# A minibinder against the AbiEii toxin of Brevibacillus

The starting design was a 78-residue minibinder that laid its first and third helices against the C-terminal helices of the target sequence. That target was the nucleotidyl transferase AbiEii toxin of a type IV toxin-antitoxin system from Brevibacillus, or possibly one domain of it.

Target sequence: MEDILDQVARLGKQLHQKDITFALGGSTLLYSLGLETTFRDIDITTDASLDKLSEALTEYPVTVEISGDGIYNTQYRLSVELHGKEIDFMGNFSVKTKTGVCHLPCLPAYEWRGIPVCASEVWAVAYHLIDRIQKADRIYGYLEKNGTNLEVCKRLLQEPLPEEVKIRLLSLIQLYS

Starting design: SRFENYRKLRAMAALLYSAHKDLFDEMTADQQVRFFGLLKEFLQSDDREAVAQRMYAFGSAINPEFSLEKLREVLARV

Computed backbone of the complex, before any changes:
């Protein structure tokens, strides 16, 4: 039986052929770093338009999902079914905060199993903003030990981040400066 | 240790942010990075007053109401 990650990698090559930038996030990102031992969901972010992504996915069973509910301000969500497994796409992934709407950009940073993975800094901030502090701290701890990309941190600081998130990023930058 | 200094930086940054929110609200991201760099230098310096003066010069250029005395009060809590 073909591994779901091999299927996602093949889908990803098709998306790249259509000039769609995307990256893994969520639990597969944590798993790829050795910070979790399992994953169930495959979450993908992109900053591509809904129209462009939909055109690239015409060969697949696609469901448009509710987006932007609760604390989220994500522009759109799509589910893609690959052999009975659901792959979630979040377009222009964003979170409403007390200081404004924060965009969590799709920034591919490395490849894992043939699939681009988002910069870990983006998902540390994402989890921090949605009050998933244990997951955020796992990623921050990884960055504190292994280094951080200063340009990614600076890009995230362009968002209207809450004070506690800003302090964590600014401090992380100084650890590696 | 490196992590002890890092924890001190985070704690002091929270105090500075709380005490000088108007200044931080006026800073760009690059200015915030530079100001945190000065705070790191303060924690590591043999001449902390000299670094505090540079922090004051940096902050007061951005917000003229930024007070050296109020800055010193926060920095003394290290």
């Amino acid at each position: 039986m073909e591994d779901i990650l091999d299927q996602v990698a093949r889908l990803g090559k098709q998306l790249h052929q259509k000039d769609i930038t995307f990256a893994l996030g969520g639990s597969t990102l944590l798993y790829s770093l050795g910070l979790e031992t399992t994953f169930r969901d495959i979450d993908i972010t992109t900053d591509a338009s809904l129209d462009k992504l939909s055109e690239a996915l015409t060969e697949y069973p696609v469901t448009v999902e509710i987006s932007g509910d609760g604390i989220y301000n994500t522009q759109y969500r799509l589910s893609v079914e690959l052999h009975g497994k659901e792959i979630d796409f979040m377009g222009n992934f964003s979170v409403k905060t007390k200081t404004g709407v924060c965009h969590l950009p799709c920034l591919p940073a490395y490849e894992w199993r043939g699939i681009p993975v988002c910069a870990s800094e983006v998902w540390a901030v994402a989890y921090h903003l949605i009050d998933r502090i244990q997951k955020a701290d796992r990623i921050y701890g990884y960055l504190e030990k292994n280094g951080t990309n200063l340009e990614v941190c600076k890009r995230l600081l362009q968002e209207p981040l809450p004070e506690e998130v800003k302090i964590r990023l600014l401090s992380l930058i100084q650890l590696y400066s | 240790s490196r992590f002890e200094n890092y924890r001190k930086l985070r704690a002091m940054a929270a105090l500075l942010y709380s005490a000088h929110k108007d200044l931080f609200d006026e800073m760009t991201a690059d200015q915030q990075v530079r100001f945190f760099g000065l705070l790191k230098e303060f924690l590591q310096s043999d001449d902390r007053e000299a670094v505090a003066q540079r922090m004051y010069a940096f902050g007061s250029a951005i917000n003229p109401e930024f007070s050296l005395e109020k800055l010193r009060e926060v920095l003394a809590r290290v």

All structures and binding outcomes here were computed, and none was measured.

On binder helix 1, Tyr6 hydrogen-bonded to target Glu144, Arg10 lay beside target Arg168, and Tyr17 rested on target Glu163 and Ile167. On helix 3, Gln32, Val33 and Phe36 gathered around target Leu170, while Lys40 reached the end of the target chain. Throughout, residues numbered above 100 belong to the target and the others to the binder. Each step made one replacement in the running best and was judged against it.

## The facing sides of helices 1 and 3

The first step, p.Phe36Val, shrank a helix 3 side chain that had touched target Ile167, Leu170 and Gln174. The prediction: a far better binder. Val36 kept Leu170, and new contacts joined Tyr6 to target Leu172, Ala13 to Ile167 and Ala29 to Lys154, although Leu9 left Ser171 and Tyr17 lost its hydrogen bond to Lys166. The bulky ring had probably kept the helices from settling against the target. This variant became the running best.

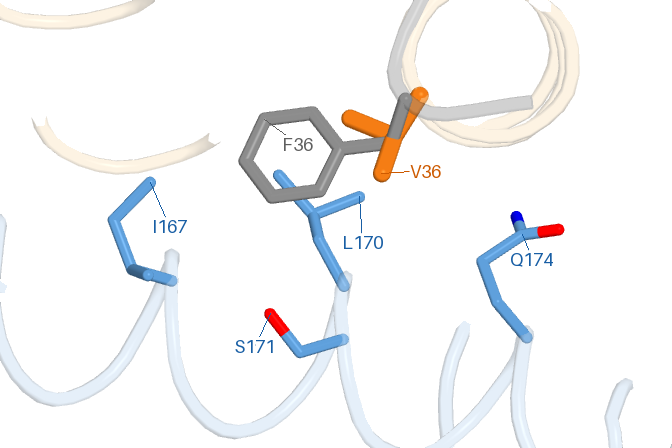
The p.Phe36Val site, with the old side chain gray, the new one orange, and target Ile167, Leu170, Ser171 and Gln174 blue. Here and below, any dashes link polar atoms that lie close in one sampled model; a bond that most other predictions lack is treated as absent in the text.

On helix 1, p.Ala14Phe enlarged a residue that only grazed target Glu163 and Ile167. The change was neutral for predicted binding and was not kept. Phe14 made fuller contact with both, so added contact alone was apparently not enough.

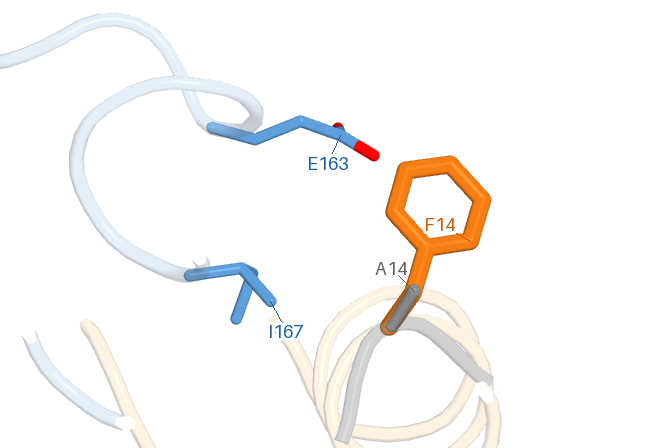
The p.Ala14Phe replacement beside target Glu163 and Ile167.

Next, p.Val33Ile extended a helix 3 residue that met target Lys154 and Ile173 and made a backbone hydrogen bond to Gln174. Relative to the running best, the modelled binder was neither tighter nor looser. Ile33 retained those contacts and reached target Leu157, while Ala29 lost Lys154, perhaps an even trade. Val33 stayed.

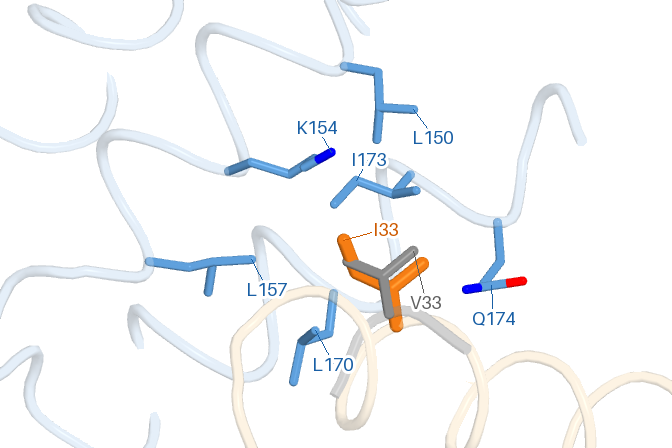
The p.Val33Ile replacement among target Lys154, Leu157, Ile173 and Gln174.

## The start of helix 1 and the target's C-terminus

The replacement p.Leu9Glu put an acid on helix 1 where leucine had leaned on target Gln174. The computed result: a far worse binder. The variant could not be placed reliably on the target, so its contacts were unknown. Partly burying a charge, which sheds water at a high cost, was a plausible cause.

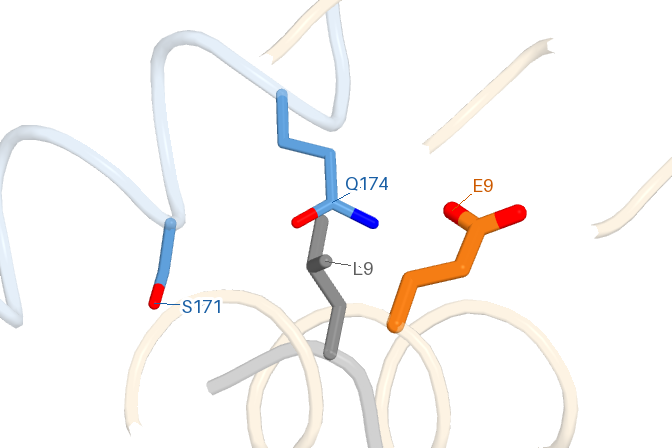
The p.Leu9Glu replacement near target Ser171 and Gln174.

With p.Tyr6Lys, a flexible cation replaced the ring that hydrogen-bonded to target Glu144 and lay against it, Ser171, Leu172 and Leu175. The change hurt predicted binding. Lys6 formed a salt bridge with Glu144 and kept Leu175, but gave up Ser171 and Leu172, and binder Arg2 lost Leu175. The charge pair seemingly could not repay the loss of the ring's broad surface.

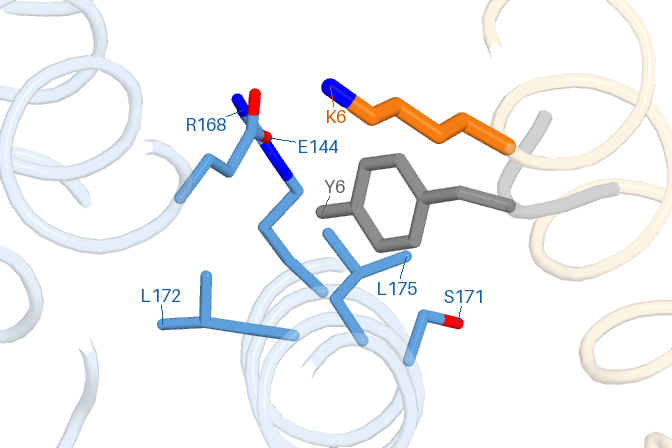
The p.Tyr6Lys replacement with target Glu144, Ser171, Leu172 and Leu175.

One turn earlier, p.Phe3Met altered a residue that had no consistent contact with the target. It was predicted to make the binder tighter than the running best. Met3 only brushed target Glu144, too little to explain the gain. The replacement was carried forward with Val36.

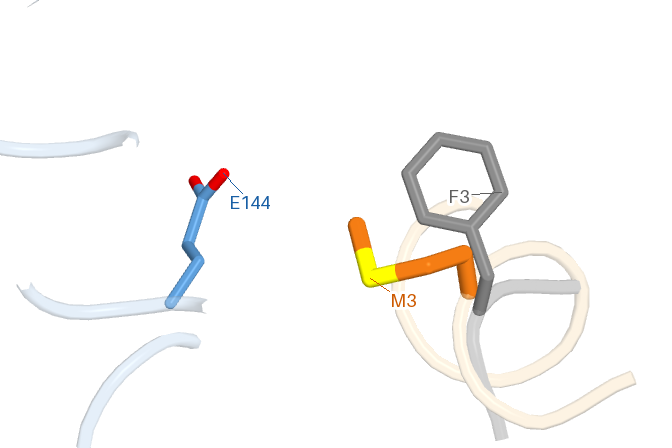
The p.Phe3Met replacement near target Glu144.

On helix 3, p.Lys40Leu removed a side chain that hydrogen-bonded to the backbone of target Gln174. The prediction: a worse binder. Leu40 rested against Gln174 and binder Leu9 regained target Ser171, but the hydrogen bond was gone. The backbone near the target's end probably favored a donor, which a leucine side chain lacks.

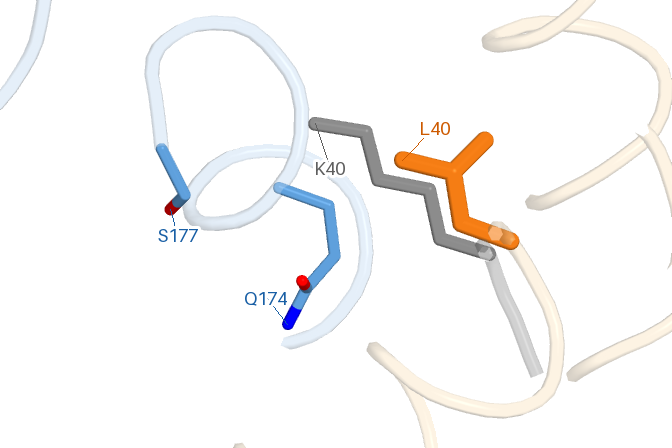
The p.Lys40Leu replacement beside target Gln174 and Ser177.

Back on helix 1, p.Met3Asn put a short amide in place of the methionine that skimmed target Glu144. The change hurt modelled binding, and Met3 stayed. Asn3 had no lasting contact with the target. Contacts again explained little, though methionine favors helices more than asparagine or phenylalanine does and may have steadied this one.

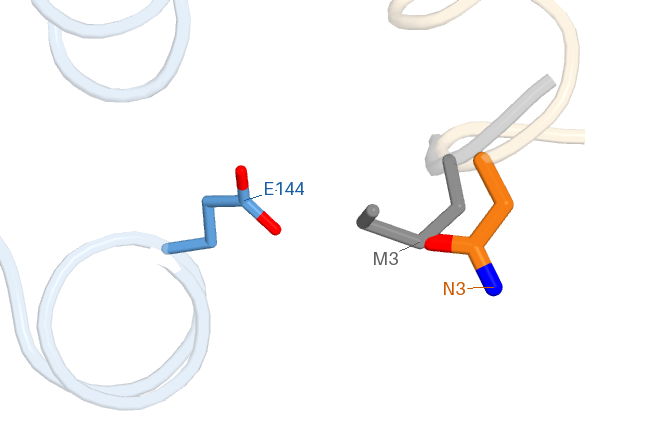
The p.Met3Asn replacement near target Glu144.

The step p.Tyr6Val set a small branched residue where tyrosine had spanned target Glu144, Ser171, Leu172 and Leu175. The binder was expected to be far looser than the running best. Val6 reached only Leu175. Lysine had at least kept a polar link to Glu144, which suggested that both this link and the ring's coverage mattered.

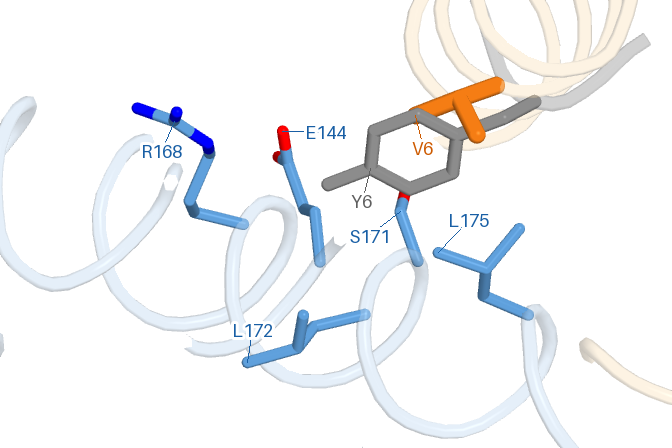
The p.Tyr6Val replacement with target Glu144, Ser171, Leu172 and Leu175.

## Along the target's last helix

In p.Arg10Val, helix 1 lost an arginine that lay against target Ser171 and Arg168, close to the latter's like charge. The computed outcome: a worse binder. Val10 made only glancing contact with target Ile167 and Ser171. Tyr17 recovered its hydrogen bond to target Lys166, but Arg2 lost Tyr176, Tyr6 lost Leu172 and Ala29 lost Lys154. The long side chain's packing apparently outweighed any repulsion.

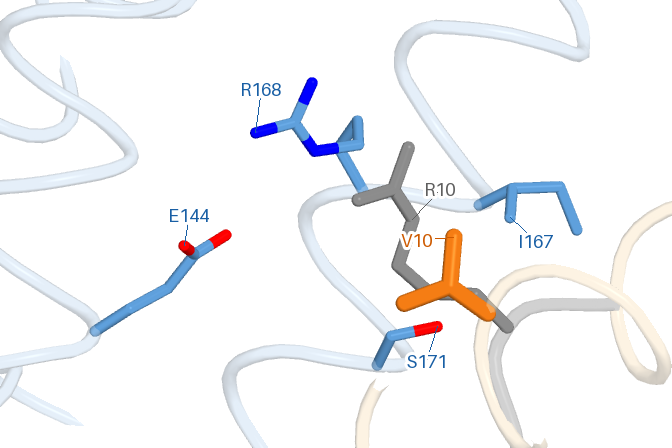
The p.Arg10Val replacement among target Ile167, Arg168 and Ser171.

Farther along helix 1, p.Tyr17Pro replaced the ring covering target Glu163, Lys166 and Ile167. The change badly hurt predicted binding, and no dependable arrangement of the complex emerged. Proline lacks the backbone NH that a helix uses for hydrogen bonding, so it may have distorted the helix as well as removing the ring's contacts.

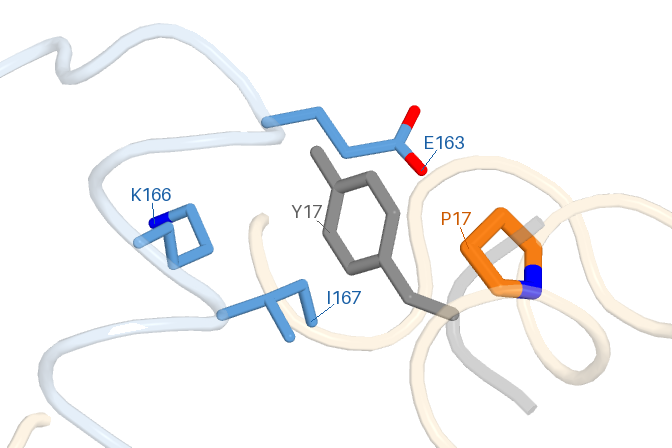
The p.Tyr17Pro variant laid onto the earlier design's pose, with target Glu163, Lys166 and Ile167.

The replacement p.Val36Leu lengthened a helix 3 residue that by now touched target Leu170 and Gln174. It left the modelled binder neither tighter nor looser than the running best. Leu36 held both partners, although Arg2 lost target Tyr176, Tyr6 lost Leu172 and Ala29 lost Lys154. The site seemed to accept either medium-sized aliphatic residue, and Val36 stayed.

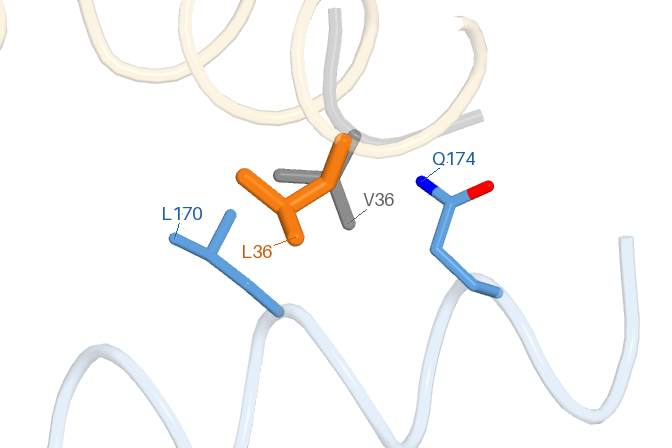
The p.Val36Leu replacement against target Leu170 and Gln174.

With p.Tyr17Asn, a small polar group took the place of the ring lying over target Glu163, Lys166 and Ile167. The prediction: a far worse binder. Asn17 scarcely reached Glu163, and the binder shifted. Arg2 left target Leu175 and Tyr176 for a salt bridge with Asp137, Tyr6 met Arg168 and lost its hydrogen bond to Glu144, and Leu9 met Ile167. Together with the proline result, this suggested that the ring held helix 1 in register.

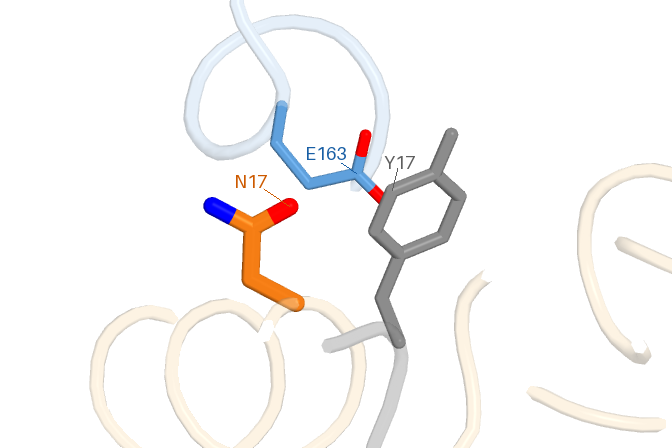
The p.Tyr17Asn replacement near target Glu163, with the old binder laid onto the new pose.

The step p.Val36Asn brought an amide to the spot where valine met target Leu170 and Gln174. The change greatly hurt computed binding. Asn36 touched both and even hydrogen-bonded to the Leu170 backbone, while Tyr6 lost target Leu172. That bond probably did not repay the cost of taking an amide out of water and setting it against leucine.

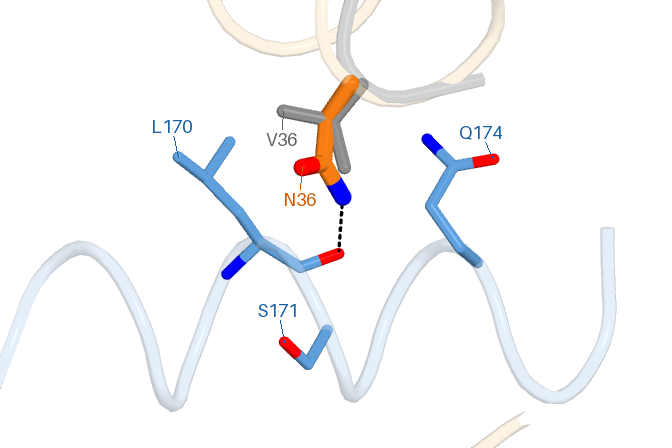
The p.Val36Asn replacement with target Leu170, Ser171 and Gln174.

At the same position, p.Val36Ala trimmed the side chain facing target Leu170 and Gln174 to a methyl group. The binder was predicted to be looser than the running best. Ala36 kept only Gln174. Tyr6 lost target Leu172, and target Lys154 lost both its contact with Ala29 and its salt bridge with Asp30. Alanine appeared too small for a site where phenylalanine had seemed too large.

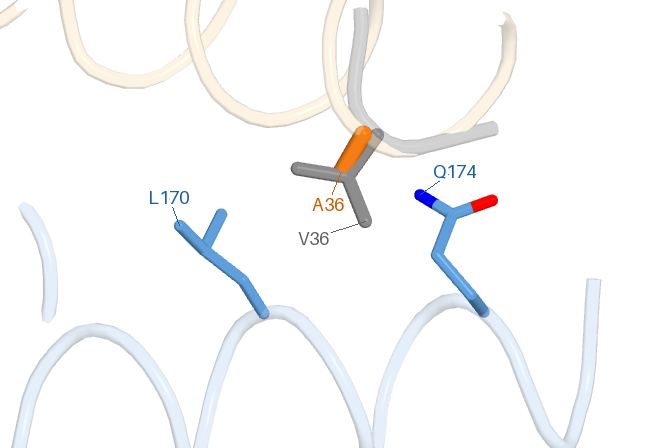
The p.Val36Ala replacement beside target Leu170 and Gln174.

## The rim of the interface

On helix 1, p.Ala14Ile added bulk where alanine lightly touched target Glu163 and Ile167. The modelled result: a worse binder. Ile14 settled against Ile167, but Ala29 lost target Lys154 and Leu157. Because the larger phenylalanine had been tolerated, branching close to the backbone was a likelier cause than size.

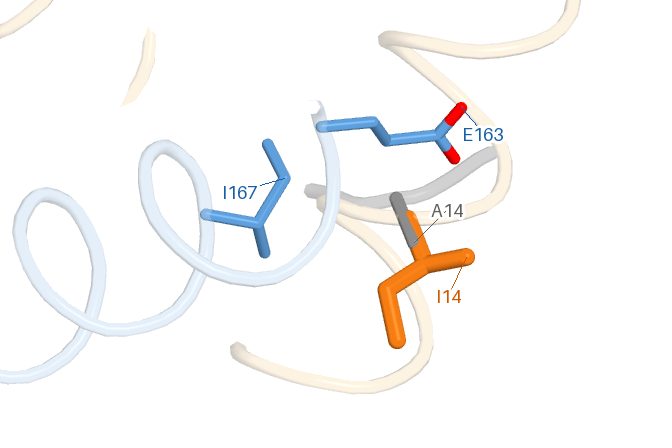
The p.Ala14Ile replacement beside target Glu163 and Ile167.

On helix 3, p.Ala29Val added bulk where alanine sat against target Lys154 and Leu157. The change helped predicted binding and was kept. Val29 held both partners and also reached target Gln158, although Arg2 lost Tyr176. Its extra methyl groups probably filled space along this target helix.

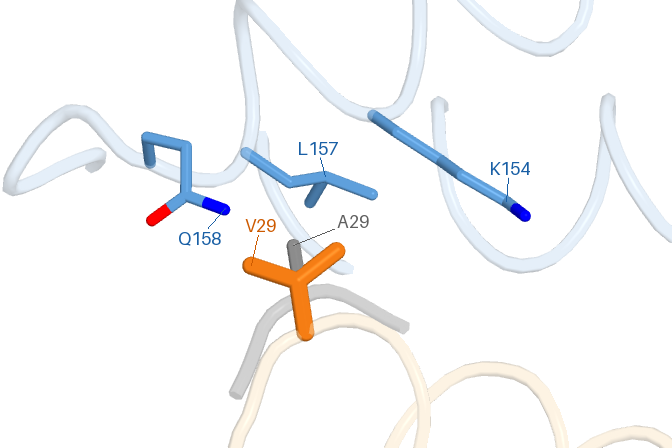
The p.Ala29Val replacement against target Lys154, Leu157 and Gln158.

## The interface as a whole

The best design overall was p.Phe3Met/p.Ala29Val/p.Phe36Val, which had a confidently modelled interface and was predicted to bind far better than the start.

Final design: SRMENYRKLRAMAALLYSAHKDLFDEMTVDQQVRFVGLLKEFLQSDDREAVAQRMYAFGSAINPEFSLEKLREVLARV

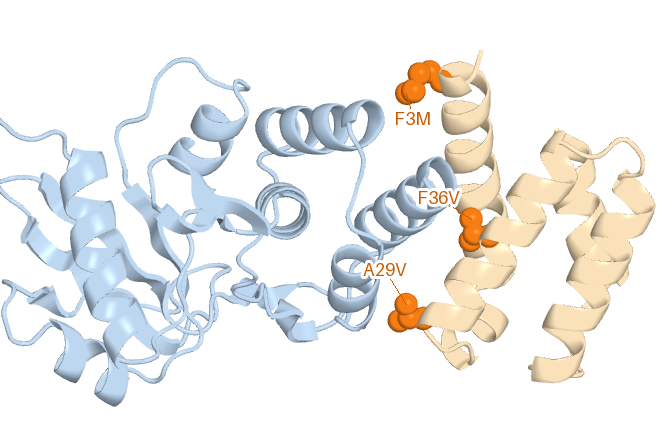
The whole final complex, with the target pale blue, the binder pale orange, and side chains that differ from the start as orange spheres.

On binder helix 1, the predictions favored tyrosine at position 6, to bond with target Glu144 and cover Ser171, Leu172 and Leu175, and tyrosine at 17, to cover Glu163, Lys166 and Ile167. Between them they favored nonpolar Leu9 and the long Arg10, despite its like-charged neighbor. Methionine did best of the residues tried at position 3, for reasons the contacts left open.

On helix 3, they favored a medium aliphatic side chain at 36 against target Leu170, valine at 29 against Lys154, Leu157 and Gln158, valine or isoleucine at 33, and a hydrogen-bond donor such as lysine at 40.

The predictions argued against removing either tyrosine, placing an acid at 9, shortening 10, putting isoleucine at 14, or making 36 aromatic, polar or tiny. At positions 6 and 36, a new salt bridge or hydrogen bond did not make up for the loss of well-fitted packing.